Biochemist: This site on a Ubiquitin Mut7-C domain-containing protein from Clostridiaceae mixes aromatic rings with polar groups and loop backbone. How does an antibody Fv cover the greasy parts while compensating the polar ones for the water they lose?

The target: MIKVNAKAFAMLSKYIETNKNFEILVEEGSTLRDVLNKLGLPEDEIFTCTINGENATLDDKVKDGDNVGFYPYLGGG

The starting Fv: VH: EVTLKESGPALVKPTQTLTLTCTFSGFSLDDEYNMVGWIRQPPGKALEWLANILVEDVKLYNPSLKNRLTISKDTSKNQVVLTMTNMDPVDTATYYCARIRTNAFDVWGQGTMVTVSS VL: DIQMTQSPSSLSASVGDRVTITCLASEDIRGYLAWYQQKPGKAPKLLIYAADTLESGVPSRFSGSGSGTDYTLTISSLQPEDFATYYCQQMGTIVVTFGGGTKVEIK

Here is the predicted structure of the unmutated complex.
């Protein structure tokens, strides 16, 4: 098991608890998609994501101690 | 009222680096719902997207120009800066900055014309 | 990159005509499509976002429709002030692309 620090932005916060920073345990070799699923975030609302501040895709693998961010489509106003 | 305004040189020589500043008011890039982007338009031609900048300093670039572009922000000054290296006469265009809130550019600056010539 | 094929490239119409402009995306963009109006010497103006949502202050004669890869802008009764170039734009991906534009000329 590896530990990832996850953050969800803008309207994505409605799917998670009030503290937007999460330590998430996932298996070694897991992807950003695996982290997203564990957080209960809908994949179709994700515009982009990051690993340690750099752009990434949902297929990119995470490592122990990574900081990951999920950014939504900003939808209608 | 939301406004954006582009500033920078009107004339640049080939090979020089262009630096453009977008100064905006009426919103903040600390607000997770706002992004700012840069778009250019050569005279008589279509619009071309250059770059976007998001919260947490996330930077997105047009892949065809990625090696030439740098976008940055200063949230305390309500400014976004675009740098484009190795300018060429084909880069002659009007350059716009614009806010994004709806996965669309909802408010645009007036644009600044940049001519690249000897 | 998602390519946006906009048609026609130009058209002429009379005041009162119904005008239809189309954009075809090379891949599904899931309705993340916007339409802009641009008059000579001016910045583009957002008309429609999310494929079919009218931007505040835009006249109701403008409407958008479509899904997947096929999108349409309709002007139900063309007015003299609608002389402009129209662009579609997708942001279904992080790489933003615009259509080639449609110049609308009033007879």
């Amino acid at each position: 098991m590896i530990k990832v620090n996850a953050k969800a932005f803008a309207m994505l916060s409605k799917y998670i608890e009030t503290n937007k920073n999460f330590e998430i345990l996932v298996e070694e070799g897991s992807t950003l998609r695996d982290v997203l699923n564990k957080l209960g975030l809908p994949e179709d609302e994700i515009f982009t994501c990051t690993i340690n501040g750099e752009n990434a895709t949902l297929d990119d693998k995470v490592k122990d101690g990574d900081n990951v961010g999920f950014y939504p489509y900003l939808g209608g106003g | 009222e939301v406004t954006l305004k582009e500033s920078g040189p009107a004339l640049v020589k080939p090979t020089q680096t262009l630096t453009l500043t977008c100064t905006f008011s009426g919103f903040s890039l600390d607000d997770e719902y706002n992004m700012v982007g840069w778009i250019r338009q050569p005279p008589g031609k279509a619009l071309e997207w250059l770059a976007n900048i998001l919260v947490e300093d996330v930077k997105l670039y047009n892949p065809s120009l990625k090696n030439r572009l740098t976008i940055s922000k200063d949230t305390s000054k309500n400014q976004v800066v675009l740098t484009m290296t190795n300018m060429d006469p084909v880069d002659t265009a009007t350059y716009y900055c614009a806010r994004i809130r709806t996965n669309a550019f909802d408010v645009w600056g007036q644009g600044t014309m940049v001519t690249v010539s000897s | 990159d998602i390519q946006m094929t906009q048609s026609p490239s130009s058209l002429s119409a009379s005041v009162g005509d119904r005008v239809t402009i189309t954009c075809l995306a090379s891949e599904d963009i899931r309705g993340y499509l916007a339409w802009y109006q641009q008059k000579p010497g001016k910045a583009p103006k957002l008309l429609i976002y999310a494929a079919d949502t009218l931007e505040s202050g835009v006249p109701s004669r403008f409407s958008g429709s479509g899904s997947g890869t096929d999108y349409t802008l309709t002007i139900s009764s063309l007015q003299p002030e609608d002389f402009a170039t129209y662009y579609c734009q997708q942001m279904g991906t992080i790489v933003v692309t615009f259509g080639g534009g449609t110049k609308v000329e009033i007879k």

Structural biologist: All the structures and effects here are computed, and none is confirmed by experiment. Numbering is sequential along each chain. Binder residues carry HC or LC, for heavy or light chain, and the rest are the target's.

Biochemist: HC E32 lies against F9 and A10, hydrogen-bonds to the A10 backbone and forms a salt bridge with K20. Does HC E32D give better predicted affinity than the starting design has?

Structural biologist: No, about equal, so the start remains the incumbent. The shorter acid keeps everything except the salt bridge, which suggests that the bridge contributes little.

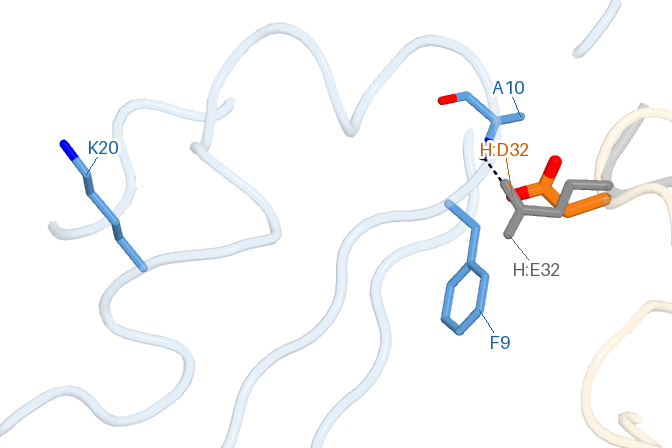
HC E32D near F9, A10 and K20, with the old side chain gray, the new one orange and target residues blue. Here and below, any dashes link polar atoms that lie close in one sampled model; the text counts only contacts that most of the models share.

Biochemist: LC M91 rests on F47. With LC M91V, would you expect a stronger or weaker binder?

Structural biologist: Weaker, so methionine stays. Valine still meets F47 and adds a hydrogen bond from its backbone to Y73, but a short, branched side chain may fit the ring less well than flexible methionine.

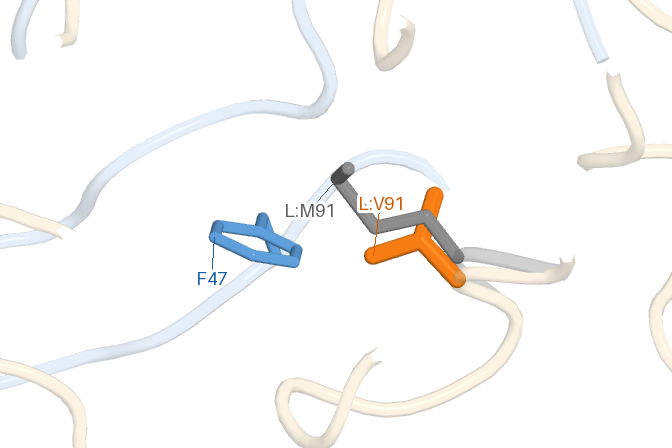
LC M91V beside target F47.

Biochemist: The HC K59 backbone bonds to N55, while LC R30 lies against Y73 and hydrogen-bonds to it and to the D44 backbone. Is HC K59L with LC R30M predicted to strengthen or weaken binding?

Structural biologist: To weaken it. Leucine has no stable contact, and methionine only grazes Y73. Losing arginine's hydrogen bonds is a plausible cause, though this step cannot separate the mutations.

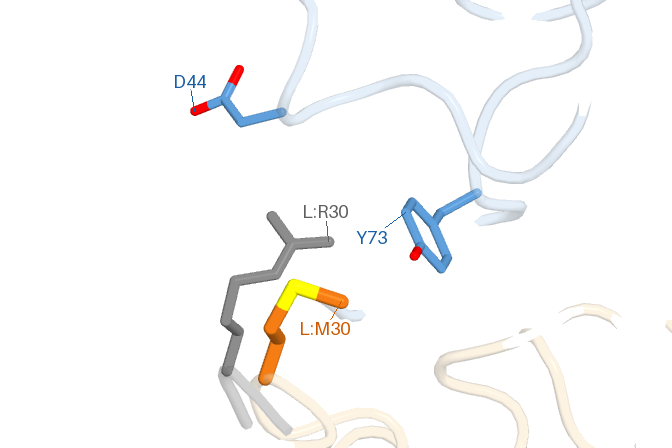
LC R30M with target D44 and Y73.

Biochemist: Does HC E32R, replacing the acid beside F9, A10 and K20, improve on the incumbent's predicted affinity?

Structural biologist: No, it is far poorer, and the complex has no reliable arrangement. Repulsion between arginine and K20 is a possible reason.

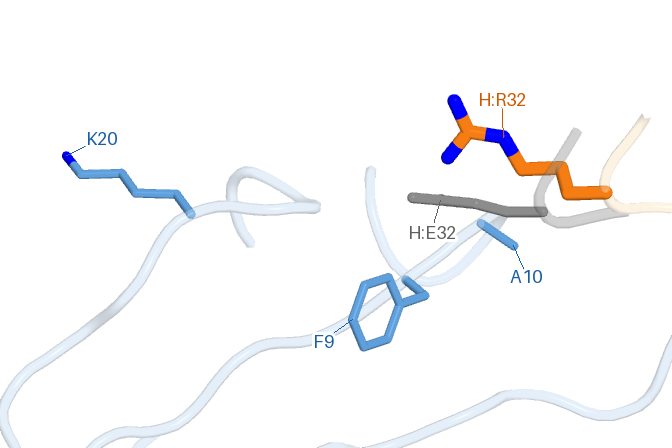
HC E32R with target F9, A10 and K20.

Biochemist: HC E56 pairs with K7 and touches F9, while HC T102 skims L74 and G75. Would you expect HC E56M plus HC T102N to bind more strongly or weakly?

Structural biologist: Much more weakly. The placement is too uncertain to read contacts from. Removing the salt bridge may matter, but either mutation could be responsible.

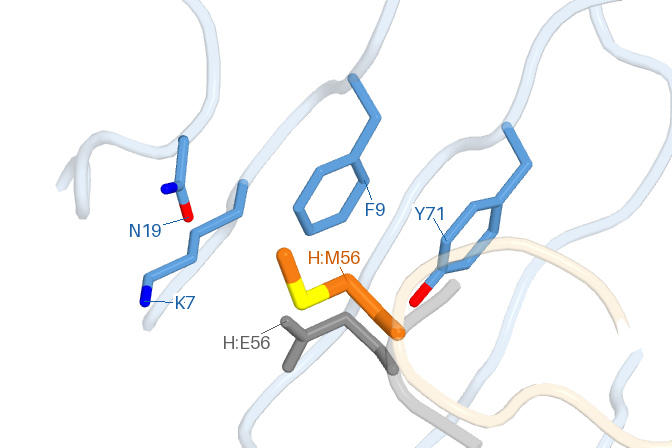
HC E56M with target K7, F9 and Y71.

Biochemist: HC V55 sits against F9 and Y71, and LC M91 against F47. Are HC V55E and LC M91F together predicted to strengthen or weaken binding?

Structural biologist: To weaken it greatly, leaving no dependable binding geometry. Burying a charge among aromatic rings could be costly, as could fitting a rigid phenylalanine into methionine's space.

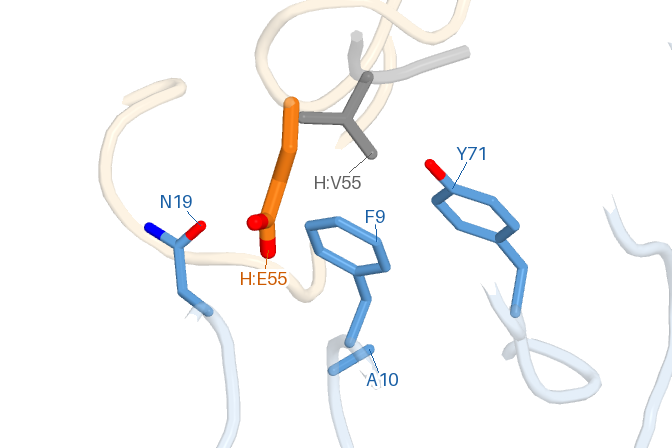
HC V55E with target F9 and Y71.

Biochemist: HC N103 touches Y73 and bonds to the L74 backbone, and HC T102 brushes L74 and G75. Does HC T102S with HC N103L give better predicted affinity?

Structural biologist: No, far poorer, with no trustworthy pose. Leucine's side chain cannot make that hydrogen bond, which may explain the loss, although serine's part is unresolved.

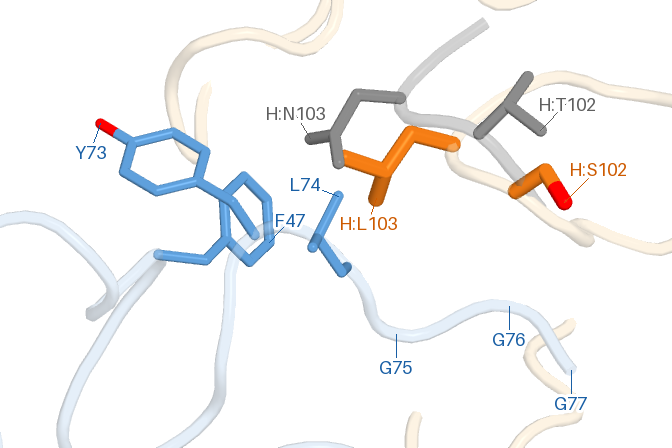
HC N103L and HC T102S near target Y73, L74 and G75.

Biochemist: HC L60 contacts F47, and LC T93 grazes F47 and Y73. Would HC L60W plus LC T93V make a stronger or weaker binder in the prediction?

Structural biologist: Weaker, so the start is still the incumbent. Tryptophan reaches F47 and T48 and bonds to N55, while the new valine skims F47. HC V55 loses Y71, however, so the extra bulk may displace existing packing.

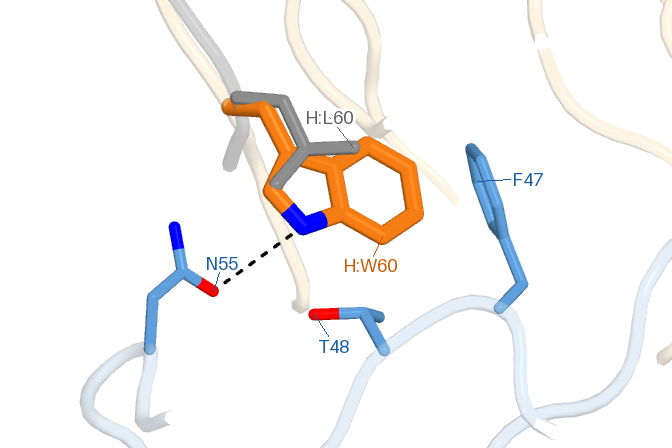
HC L60W with target F47, T48 and N55.

Biochemist: HC E32 engages F9, A10 and K20, and LC G92 bonds to Y73 through its backbone. Is HC E32Y with LC G92V predicted to strengthen or weaken binding?

Structural biologist: To strengthen it, and both enter the incumbent. Tyrosine keeps only the packing against A10, while valine retains the backbone bond and adds packing against Y73. Covering that ring may help, but neither mutation can be credited alone.

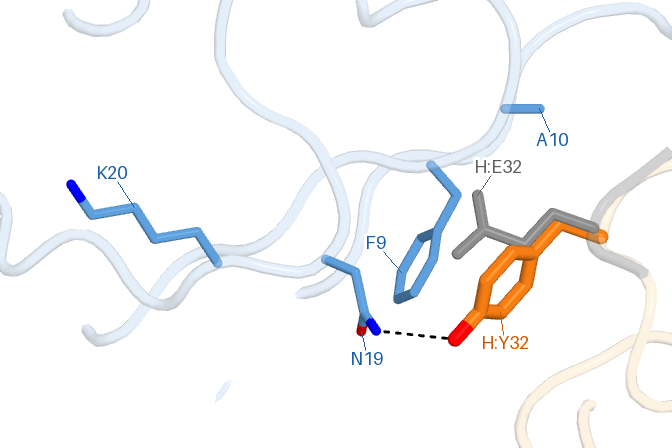
HC E32Y with target F9, A10 and K20.

Biochemist: LC T93 now just brushes F47. Does LC T93Q give better predicted affinity than the new incumbent has?

Structural biologist: No, far poorer. Glutamine brushes F47 too, so the contacts do not explain the drop.

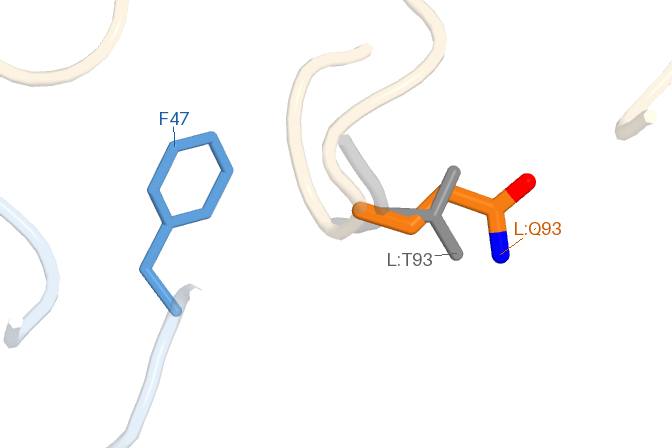
LC T93Q beside target F47.

Biochemist: HC N103 holds Y73 and the L74 backbone. With HC N103Q, would you expect a stronger or weaker binder?

Structural biologist: Stronger, and it is carried forward. Glutamine makes the same contacts, and HC L60 regains packing against F47 that it lost with the previous accepted pair. The extra methylene may let the amide reach its partner with less strain.

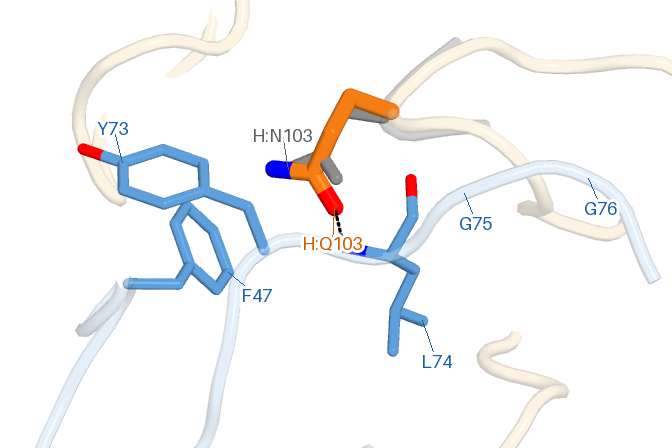
HC N103Q with target F47, Y73 and L74.

Biochemist: Neither HC N34 nor HC I100 touches the target consistently. Are HC N34V and HC I100V predicted to strengthen or weaken binding?

Structural biologist: To strengthen it, so both are kept. Each valine only grazes L74, but HC Y33 trades M11 for Y71 and P72 and bonds to the P72 backbone. HC Y32 loses its packing against A10, and LC V92 against Y73. The benefit seems indirect, perhaps from reseating HC Y33.

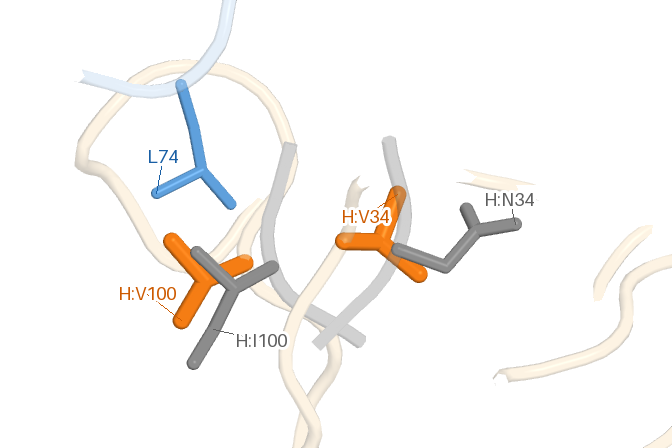
HC I100V and HC N34V near target L74.

Biochemist: LC I94 lies against F47. Does LC I94E improve predicted affinity?

Structural biologist: No, it is poorer. Glutamate touches T48 and hydrogen-bonds to T48 and N55, but leaves F47, while HC Y33 loses Y71 and P72. The new polar bonds apparently do not repay the lost packing.

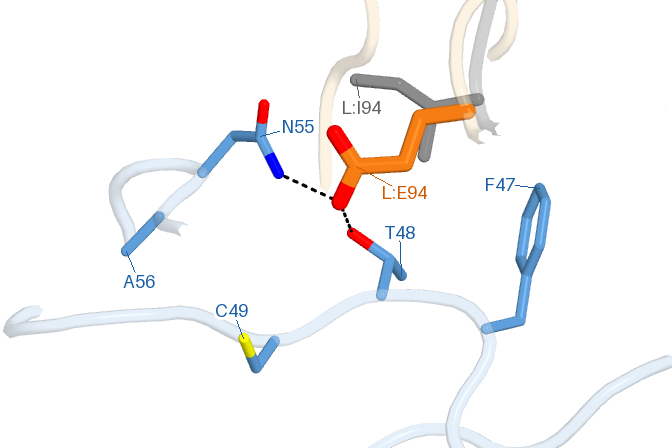
LC I94E with target F47, T48 and N55.

Biochemist: HC Y33 nestles among A10, Y71, P72 and L74, bonding to the P72 backbone. Would you expect HC Y33L to be stronger or weaker?

Structural biologist: Weaker. Leucine manages only a slight touch on L74, probably because it lacks both the ring's reach and the hydroxyl.

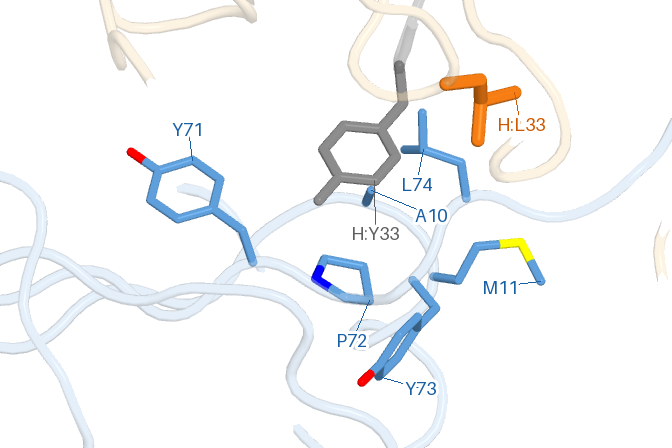
HC Y33L with target A10, Y71, P72 and L74.

Biochemist: LC T93 still scarcely meets F47. Is LC T93F predicted to strengthen or weaken binding?

Structural biologist: To weaken it. The ring only skims F47 and Y73, and HC Y33 again loses Y71 and P72. That suggests a shift across the interface, which the local contacts leave unexplained.

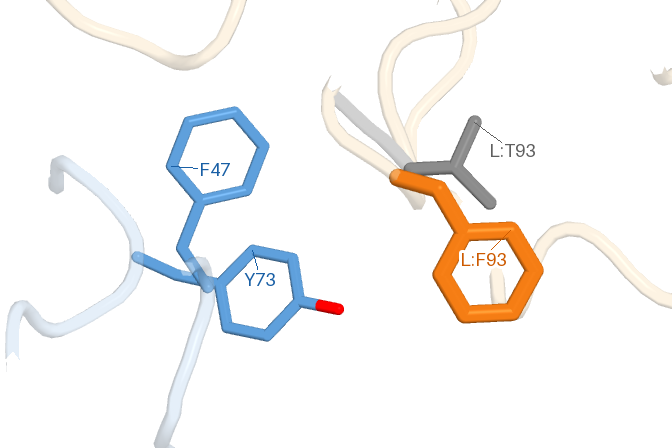
LC T93F with target F47 and Y73.

Biochemist: HC Q103 rests against Y73 and L74 and bonds to the L74 backbone. Does HC Q103V give better predicted affinity?

Structural biologist: No, far poorer. Valine hardly reaches either residue, the bond disappears, and HC Y33 slips off Y71 and P72. Together with the asparagine and leucine results, this argues for an amide with enough reach.

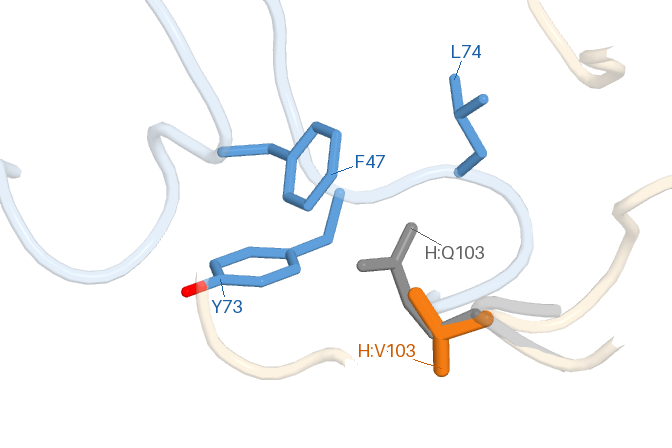
HC Q103V with target F47, Y73 and L74.

Biochemist: HC Y33 contacts A10, Y71, P72 and L74, and HC V34 brushes L74. Would you expect HC Y33F with HC V34M to be stronger or weaker?

Structural biologist: Weaker, so the incumbent stands. Phenylalanine keeps the packing but loses the bond to P72, while methionine only brushes L74. The hydroxyl probably matters, though methionine could share the blame.

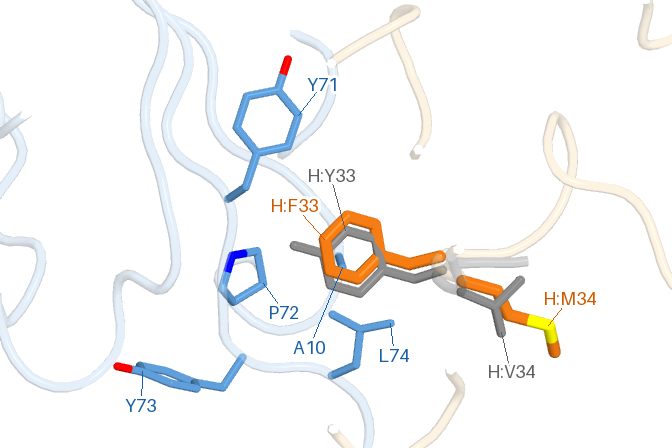
HC Y33F and HC V34M with target A10, Y71, P72 and L74.

Biochemist: Which design comes out best overall?

Structural biologist: The one carrying HC E32Y, HC N34V, HC I100V, HC N103Q and LC G92V. It is predicted to bind far better than the start, with a confidently modelled interface.

Its sequence: VH: EVTLKESGPALVKPTQTLTLTCTFSGFSLDDYYVMVGWIRQPPGKALEWLANILVEDVKLYNPSLKNRLTISKDTSKNQVVLTMTNMDPVDTATYYCARVRTQAFDVWGQGTMVTVSS VL: DIQMTQSPSSLSASVGDRVTITCLASEDIRGYLAWYQQKPGKAPKLLIYAADTLESGVPSRFSGSGSGTDYTLTISSLQPEDFATYYCQQMVTIVVTFGGGTKVEIK

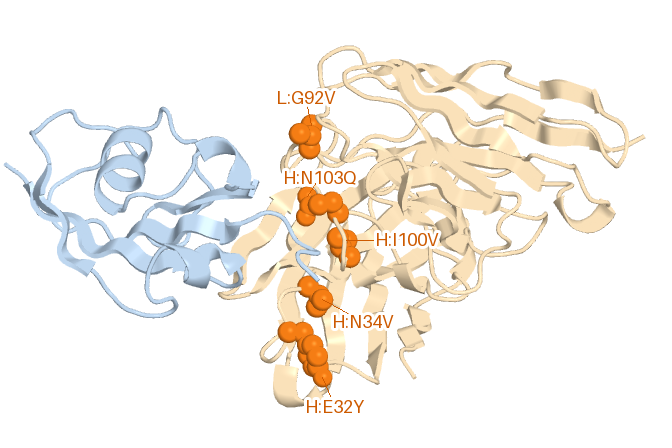
The whole final complex, with the target pale blue, the binder pale orange and side chains that differ from the start as orange spheres.

Biochemist: What does this target want from a binder?

Structural biologist: The predictions favor nonpolar cover for its aromatic rings. HC M35, HC L60, LC M91 and LC I94 surround F47, while HC L54, HC V55 and HC V58 cover Y71, and LC Y32 meets Y73. Several of those roles rest on modelled contacts alone.

They also favor side chains that hydrogen-bond to the target's backbone: tyrosine at HC 33 for P72, glutamine at HC 103 for L74 and, less certainly, arginine at LC 30 for D44. The valines at HC 34 and HC 100 are favored as a pair, as is HC Y32 with LC V92.

They argue against a positive charge at HC 32, a shortened LC M91, an acid replacing a hydrophobic contact with the rings, and purely nonpolar replacements for the backbone-binding residues. LC T93 is best left alone, since every variant that changes it fares worse despite its faint contact.